The target is the CopG domain protein DNA-binding domain protein from Brachyspira.

Target sequence: MVLELPSTLKKNIENIAKEKNISESKLIENAIIEYLEDYYDYKIILEAEERLKKGEELYSIDEVKKDLNIK

Starting binder, a nanobody numbered sequentially along its chain: QVQLQESGGGLVQPGGSLRLSCAASGSVLSNNIVGWYRQDPGKGRELVALILSSGRTNYAGSVKGRFTISRDNAKNTVYLEMSSLKPEDTAVYYCNAAVRISGYTARFFWGQGTQVTVSS

In silico complex, binder last:
């Protein structure tokens, strides 16, 4: 995968990576991981809320896995 | 076995405030999804406030600006600060922790609930 970034964003990444003493690649990786953690947390909760609205209980780990994977 | 215990409920007049606490035996409240839900008799549970693994928070529209969820990792406790309470906020309030296990699965832990009654 190849990323094309605006010059202002590239400059900010360079500055922050230098301040944190990490590579630019690592900085970007950390930011994406953080975004994905929130994304999956919200997905888990939104699907749990749909089940609660239908009057279903969230007791089974297997049921939660099935619903959140949407098969 | 992990146990969640809510406290701080009670009877309050409209416009009043309450602070609910959710304590756990173990670290299930730290770095996990924690939510406060409420339930009227004969109805399903409604998500009221949410704190994500990252610490980011979200609220139901009906309570936004009046309720604040927070987490104290050192005390393994999550709070719900409720202000400007209305009769419509009357419900049993439940604490919920969602802990990821593997893949997309989560294990849910529920407390016993604490009654909040807003009445003149």
């Amino acid at each position: 995968m190849v990323l094309e970034l605006p010059s202002t964003l590239k400059k900010n990444i360079e500055n922050i990576a230098k301040e944190k003493n990490i590579s630019e690649s690592k900085l970007i990786e950390n930011a994406i991981i953080e975004y994905l953690e929130d994304y999956y947390d919200y997905k888990i909760i939104l699907e749990a809320e749909e089940r609660l609205k239908k009057g279903e209980e969230l007791y089974s780990i297997d049921e939660v896995k099935k619903d959140l994977n949407i098969k | 076995q992990v146990q969640l215990q809510e406290s701080g409920g009670g009877l309050v007049q409209p416009g009043g405030s309450l602070r609910l606490s959710c304590a756990a035996s173990g670290s299930v409240l730290s770095n996990n999804i924690v939510g406060w839900y409420r339930q009227d008799p004969g109805k399903g549970r409604e998500l009221v406030a949410l704190i994500l693994s990252s610490g980011r928070t979200n609220y139901a529209g009906s309570v936004k600006g009046r309720f604040t969820i927070s987490r104290d990792n050192a005390k393994n406790t999550v709070y719900l600060e409720m202000s400007s309470l209305k009769p419509e906020d009357t419900a049993v309030y439940y604490c919920n922790a969602a802990v990821r296990i593997s893949g997309y699965t989560a294990r849910f832990f529920w407390g016993q609930g604490t009654q909040v009654t807003v009445s003149s």

No lab measurement stands behind what follows: the structures are computed, and each effect is called from how well a structure prediction model rates the interface.

Do R100M and T105H, both in CDR3, compromise recognition of the target? Yes, recognition is predicted to be compromised, so the starting design stays the current lead. There, R100 forms a salt bridge with the target's D41 and lies against its Y40 and I44, while T105 rests on the target's K65. The variant gets no dependable modelled position, so its new contacts can't be read. A likely reason for the loss is that methionine has no charge to offer D41, though the step doesn't separate the two changes.

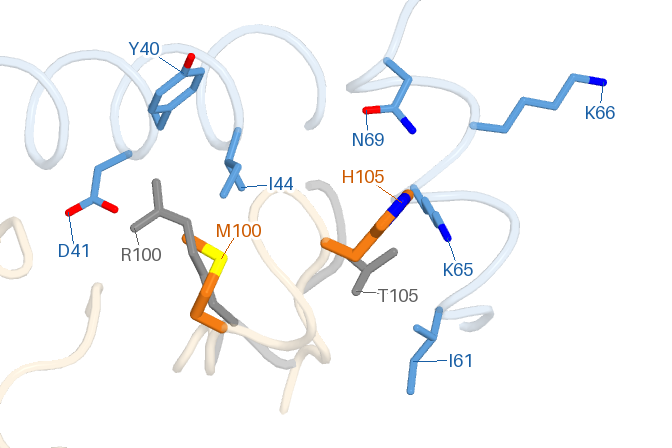
R100M and T105H with the target's Y40, D41, I44, I61, K65, K66 and N69, the variant laid onto the earlier design's pose; the old side chains are gray, the new ones orange and the target's residues blue. Only one of the repeated predictions is pictured each time, with dashes for its possible hydrogen bonds; the text counts only contacts that most of the models share.

Will the target be bound less tightly after S54A in CDR2 and A106I in CDR3? Yes, less tightly, by prediction, and the current lead is kept. Its S54 hydrogen-bonds to the target's D38, and its A106 sits against the target's I44. Alanine has no hydroxyl, so the bond to D38 can't survive at position 54, which may be part of the cost. Isoleucine is also bulkier than alanine, but the variant's placement is too uncertain to show whether it fits.

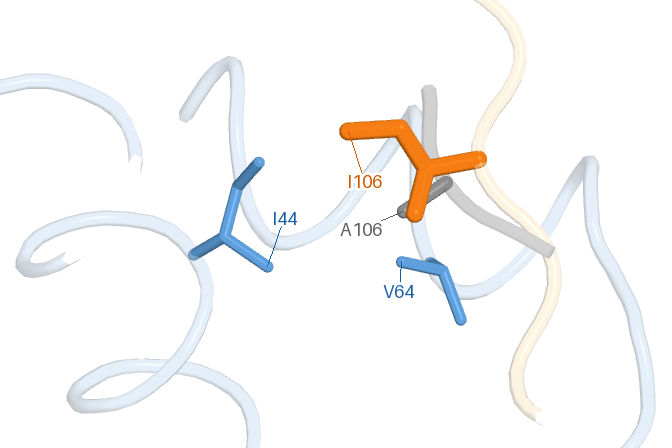
A106I beside the target's I44 and V64, the variant laid onto the earlier design's pose.

Are S54R and N58D in CDR2, together with I101Y in CDR3, expected to be affinity-enhancing or affinity-reducing? Expected to be enhancing, and this variant becomes the current lead. R54 now makes salt bridges with the target's E34, E37 and D38, where S54 had only a hydrogen bond to D38. D58 hydrogen-bonds to the target's Y42, which N58 merely grazed, and Y101 reaches the target's L68, where I101 had no steady contact. The pose shifts too, and the binder's R56 trades its salt bridge with D38 for a hydrogen bond to Y42. A positive charge among three acids plausibly helps, but the three changes arrive together.

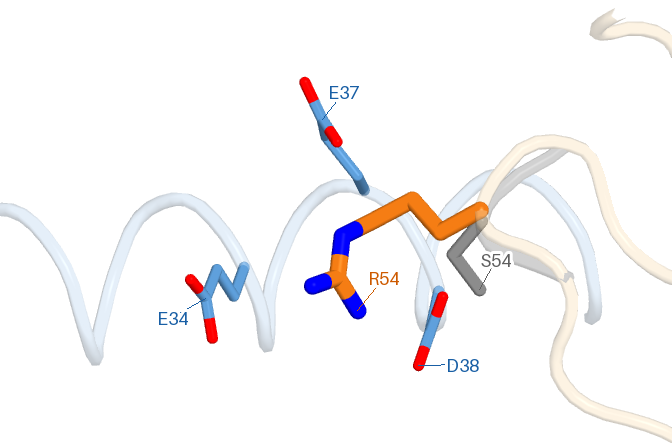
S54R near the target's E34, E37 and D38, with the old binder laid onto the new pose.

Would ordering R54Y, R100L and F109L give me a better binder than I have now? No, a far worse binder, according to the model, so the current lead stands. Two arginines go at once: R54, which pairs with the target's E34, E37 and D38, and R100, which pairs with its D41. F109, in CDR3, also gives up its place against the target's I61. The model can't place the variant reliably, but neither tyrosine nor leucine carries the positive charge that this acidic stretch seems to reward.

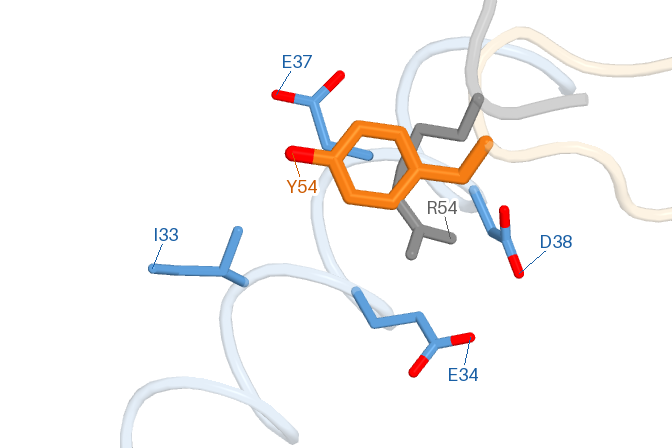
R54Y and the target's I33, E34, E37 and D38.

Would swapping the current lead for the variant with L52N and S53P in CDR2 and F108W in CDR3 improve our hit against the target? No, it's predicted to be a large setback, and the swap isn't made. In the current lead, L52 lies against the target's D38, D41 and Y42. S53 hydrogen-bonds to D41 through both its backbone and its side chain, and F108 fills a greasy spot made by the target's I44, A48 and L58. Proline lacks serine's hydroxyl, and asparagine is more polar than leucine, so either could hurt. With no trustworthy pose, the blame can't be divided, and tryptophan's part stays open.

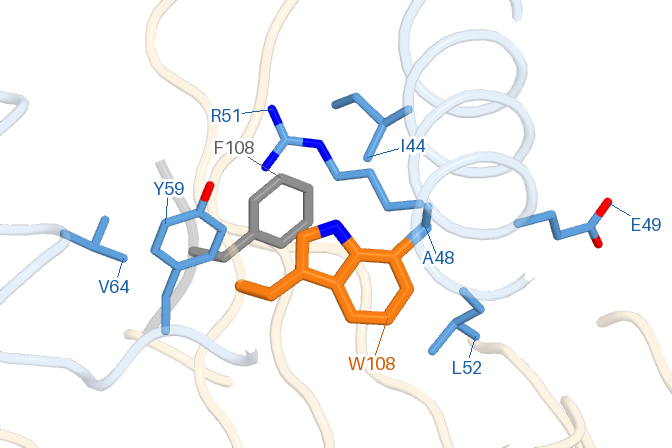
F108W among the target's I44, A48, E49, R51, L52, Y59 and V64.

Do G103P and R107G, both in CDR3, compromise recognition of the target? No, recognition is predicted to improve, and the pair joins the current lead. P103 settles against the target's Y40, which G103 only brushed. R107 gives up a salt bridge with the target's D67 and contact with its L68, leaving G107 lightly touching Y59, S60, I61 and V64. Meanwhile F108 gains a hydrogen bond, backbone to backbone, with the target's Y59. Proline's nonpolar ring probably suits the tyrosine, though the step doesn't show which change matters more.

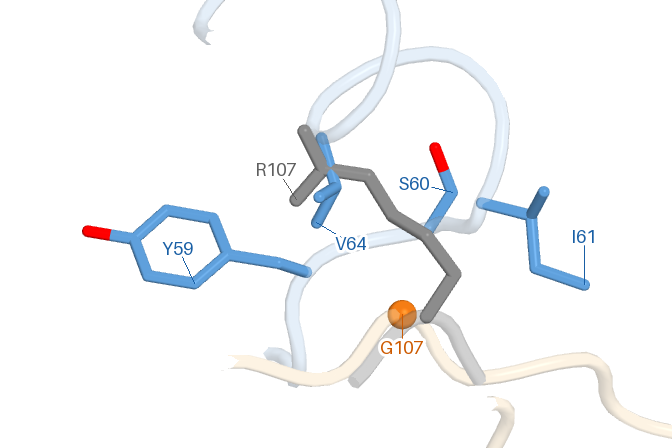
R107G near the target's Y59, S60, I61 and V64, with the old binder laid onto the new pose.

Will the target be bound less tightly after S30I in CDR1 with R100K and Y104I in CDR3? No, about equally tightly, the model suggests, so the current lead isn't replaced. Position 30 has no steady contact with the target before or after. K100 keeps the salt bridge with the target's D41 and also leans on its I44. I104 stays against the target's Y40 but lets go of K43. Lysine carries the same positive charge as arginine, which may be why this step costs so little.

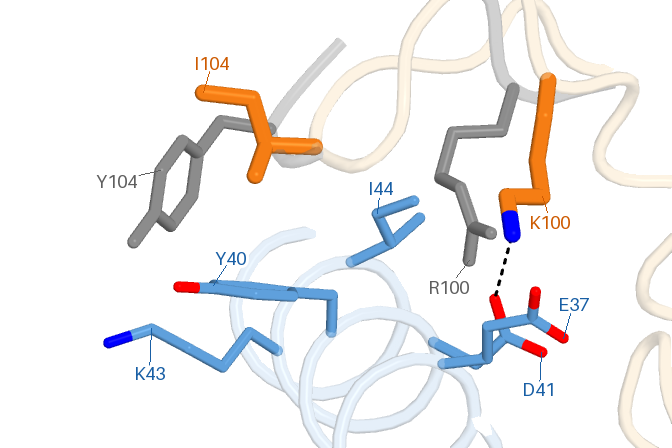
R100K and Y104I with the target's E37, Y40, D41, K43 and I44.

Are R54S in CDR2 and Y101D in CDR3 expected to be affinity-enhancing or affinity-reducing? Expected to be strongly reducing, so the current lead remains. S54 keeps only a hydrogen bond to the target's D38, and the salt bridges to E34, E37 and D38 are gone. Y101 had covered the target's V64, L68 and I70, whereas D101 has no steady contact at all. The binder's R56 also loses its hold on the target's Y42. A small, charged aspartate is a poor match for a greasy patch, which probably adds to the loss of R54's charge.

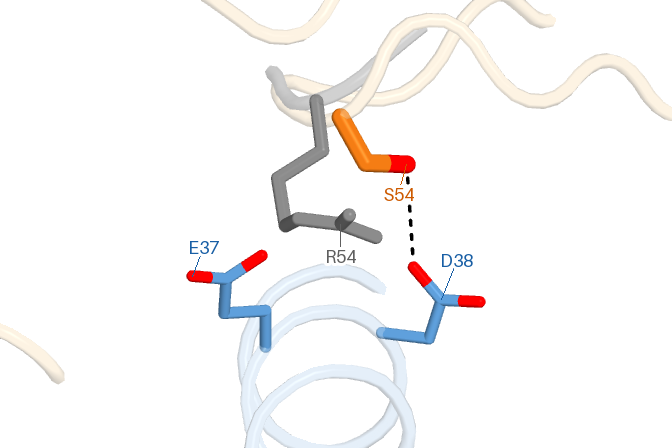
R54S near the target's E37 and D38, with the old binder laid onto the new pose.

Would ordering Y104L, T105K and G107P, all in CDR3, give me a better binder than I have now? No, a worse binder, by prediction, and the current lead is retained. L104 still rests on the target's Y40 but loses K43. K105 grazes the target's I44, no longer V64, and P107 touches only S60, where G107 also brushed Y59, I61 and V64. These were mostly light contacts to begin with, so they don't clearly explain the drop.

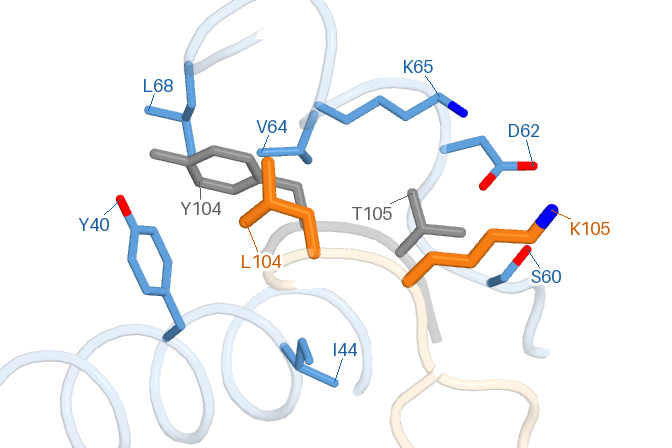
Y104L and T105K with the target's Y40, I44, S60, D62, V64, K65 and L68, the old binder laid onto the new pose.

Would swapping the current lead for the variant with R54S and D58H, both in CDR2, improve our hit against the target? No, it's a predicted setback, and the lead doesn't change hands. S54 again holds only a hydrogen bond to the target's D38, while H58 loses D58's hydrogen bond to Y42 and finds no steady contact. In CDR3, Y101 gains contact with the target's K65 and T105 with its V64. Those gains apparently don't make up for the missing charge pairs at position 54 and the lost bond at 58.

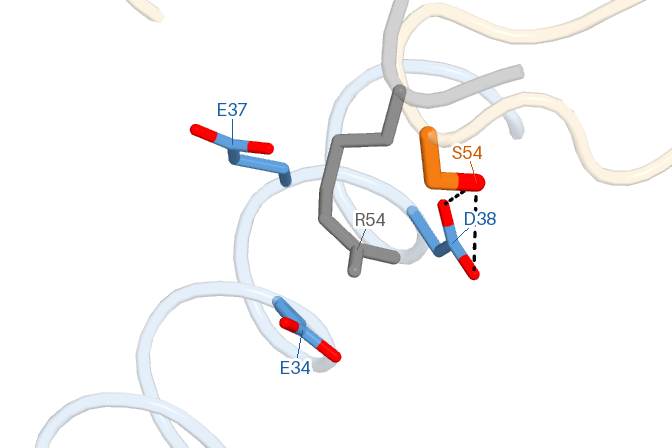
R54S and the target's E34, E37 and D38.

Do I33V in CDR1 and L50Y and D58L in CDR2 compromise recognition of the target? Yes, recognition is predicted to be badly compromised, and the current lead is untouched. V33 keeps the target's D41 and I45 but loses I44. Y50 keeps I45 but loses Y42, and L58 swaps its hydrogen bond to Y42 for contact with I45. There are gains as well: the binder's Y37 hydrogen-bonds to the target's E49, and its L52 reaches I45. Valine is smaller than isoleucine and may cover less, but so large a drop isn't fully explained by these contacts.

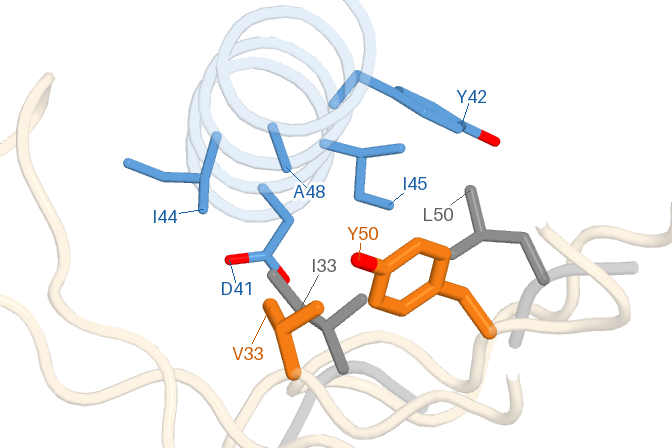
I33V and L50Y with the target's D41, Y42, I44, I45 and A48.

Will the target be bound less tightly after L50K and D58N in CDR2? Yes, much less tightly, the model predicts, so neither change is kept. L50 lies against the target's Y42 and I45, and D58 hydrogen-bonds to that same Y42. No reliable pose emerges for the variant. Lysine's charge is a likely misfit beside I45, but D58N could share the cost.

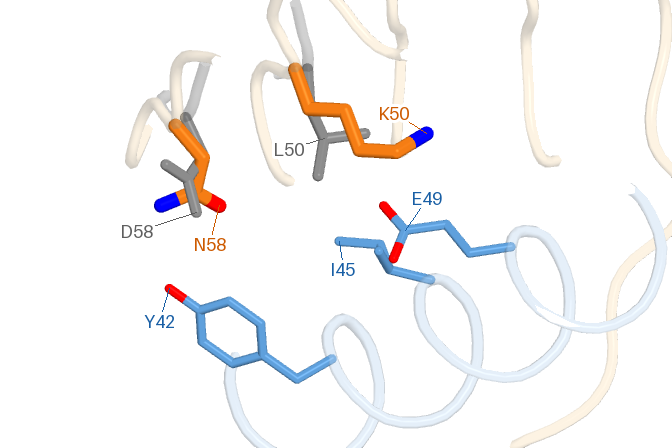
L50K and D58N with the target's Y42, I45 and E49.

Are L52D and S53M in CDR2, with Y101L in CDR3, expected to be affinity-enhancing or affinity-reducing? Expected to be strongly reducing, which leaves the current lead in place. L52 sits against the target's D38, D41 and Y42, S53 hydrogen-bonds to D41, and Y101 covers V64, L68 and I70. The variant's position is unclear, but an aspartate beside two target aspartates invites repulsion. Methionine also lacks serine's hydroxyl, and the effect of Y101L can't be told apart from the rest.

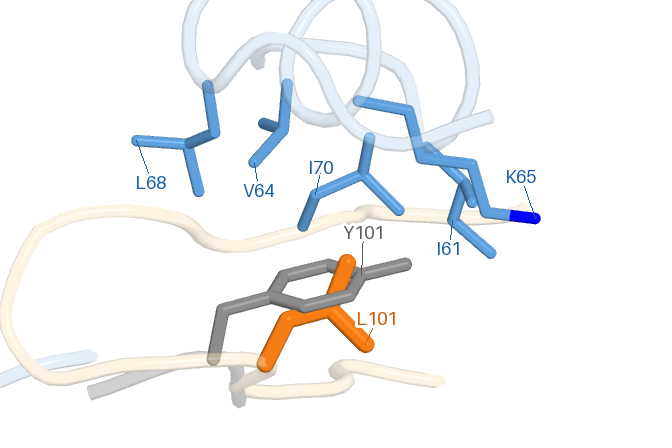
Y101L near the target's I61, V64, K65, L68 and I70, the variant laid onto the earlier design's pose.

Would ordering Y104I and F109S, both in CDR3, give me a better binder than I have now? Yes, a better binder, by prediction, and it takes over as the current lead. I104 leaves the target's Y40 and K43 and only skims I44, while S109 skims I61 just as F109 did. Elsewhere, the binder's R100 gains contact with the target's Y40 and its W110 with L52, but I33 loses I44 and R54 loses its salt bridge with E37. With gains and losses this mixed, the contacts don't settle why the step helps.

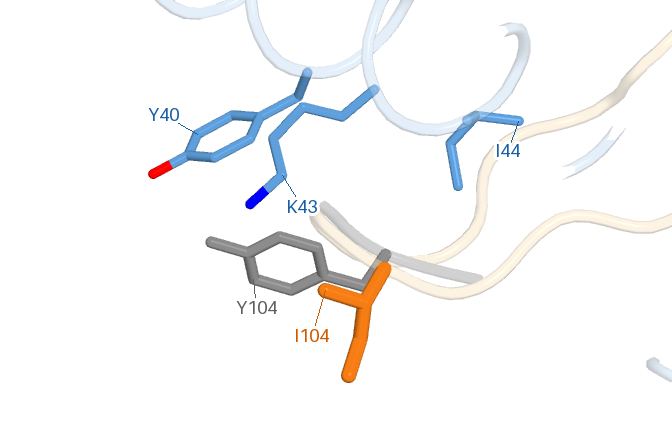
Y104I and the target's Y40, K43 and I44.

Would swapping the current lead for the variant with I104W and F108I, both in CDR3, improve our hit against the target? No, a large setback is predicted, and the current lead holds. W104 merely grazes the target's Y40 and I44. I108 keeps L58 and the backbone hydrogen bonds with Y59 and I61, but loses I44 and A48. I33 regains the target's I44 and R54 its salt bridge with E37, yet the verdict is still poor. Isoleucine is smaller than phenylalanine and has no aromatic ring, so it may fill the greasy spot less well.

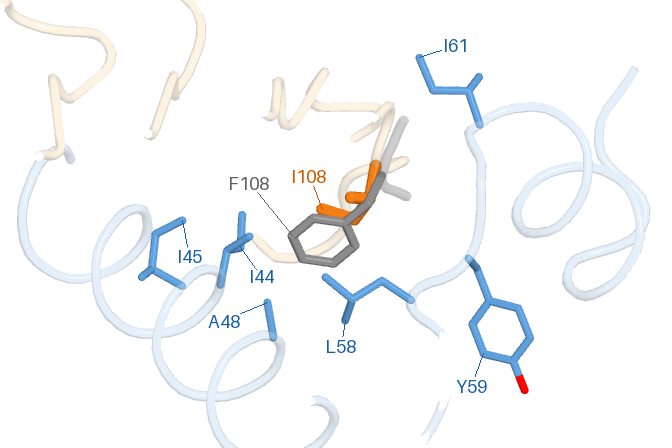
F108I among the target's I44, I45, A48, L58, Y59 and I61.

Do S53Y in CDR2 and G107I in CDR3 compromise recognition of the target? Yes, recognition is predicted to be badly compromised, and the changes are dropped. Y53 keeps the backbone hydrogen bond to the target's D41 but loses the one from the side chain. I107 gains real contact with S60, I61 and V64, I33 and I104 reach the target's I44 and Y40, and R54 recovers E37. Against that, V99 loses I61, Y101 loses I70, and F108 loses its backbone bond to I61. Both new side chains are much bulkier, which may be what disturbs these neighbors.

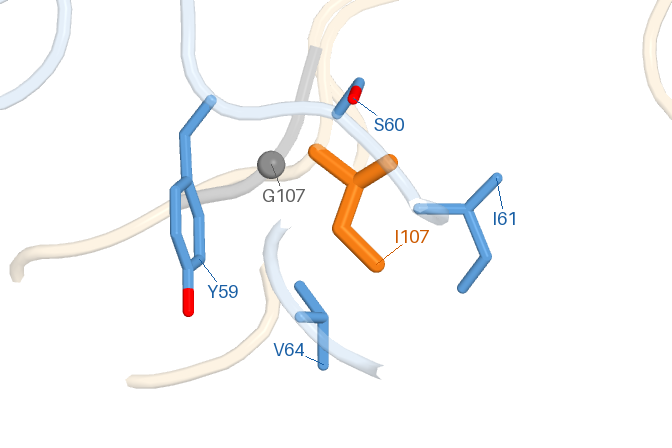
G107I and the target's Y59, S60, I61 and V64.

Which design comes out best? It's the one that includes Y104I and F109S, predicted to be far better than the starting design, with a modelled interface that earns moderate confidence.

Best design: QVQLQESGGGLVQPGGSLRLSCAASGSVLSNNIVGWYRQDPGKGRELVALILSRGRTDYAGSVKGRFTISRDNAKNTVYLEMSSLKPEDTAVYYCNAAVRYSPITAGFSWGQGTQVTVSS

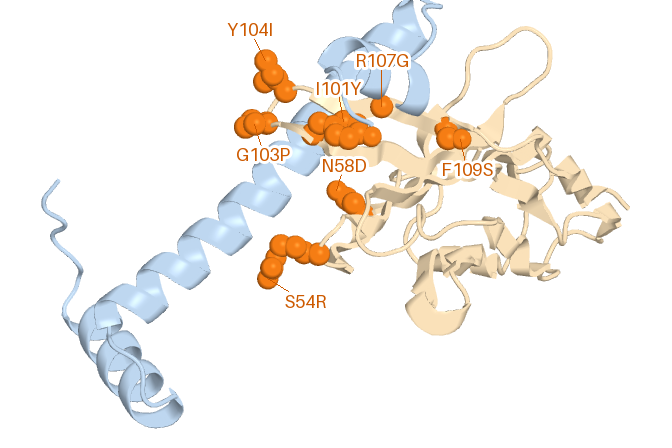
The whole final complex, with the target in pale blue, the binder in pale orange and the side chains that differ from the start as orange spheres.

What, then, does this target want from a binder? The predictions favor positive charge facing its acidic helix: arginine at 54, near E34, E37 and D38, and arginine at 100, near D41, where lysine also seems tolerable. They favor leucine at 50 and 52, isoleucine at 33 and phenylalanine at 108 against the greasier surface around I44, I45, A48 and L58, and tyrosine at 101 over V64, L68 and I70. Smaller polar partners matter too: serine at 53 for D41 and aspartate at 58 for Y42. In the CDR3 loop, proline at 103 and glycine at 107 belong to the best design, while position 104 accepts tyrosine or isoleucine.

What is best avoided? The predictions speak against uncharged side chains at 54 and 100, polar or charged ones at 50 and 52, and any of the replacements tried at 53, 58 or 108. Every step combines changes, though, so these are leanings for each position, not isolated effects.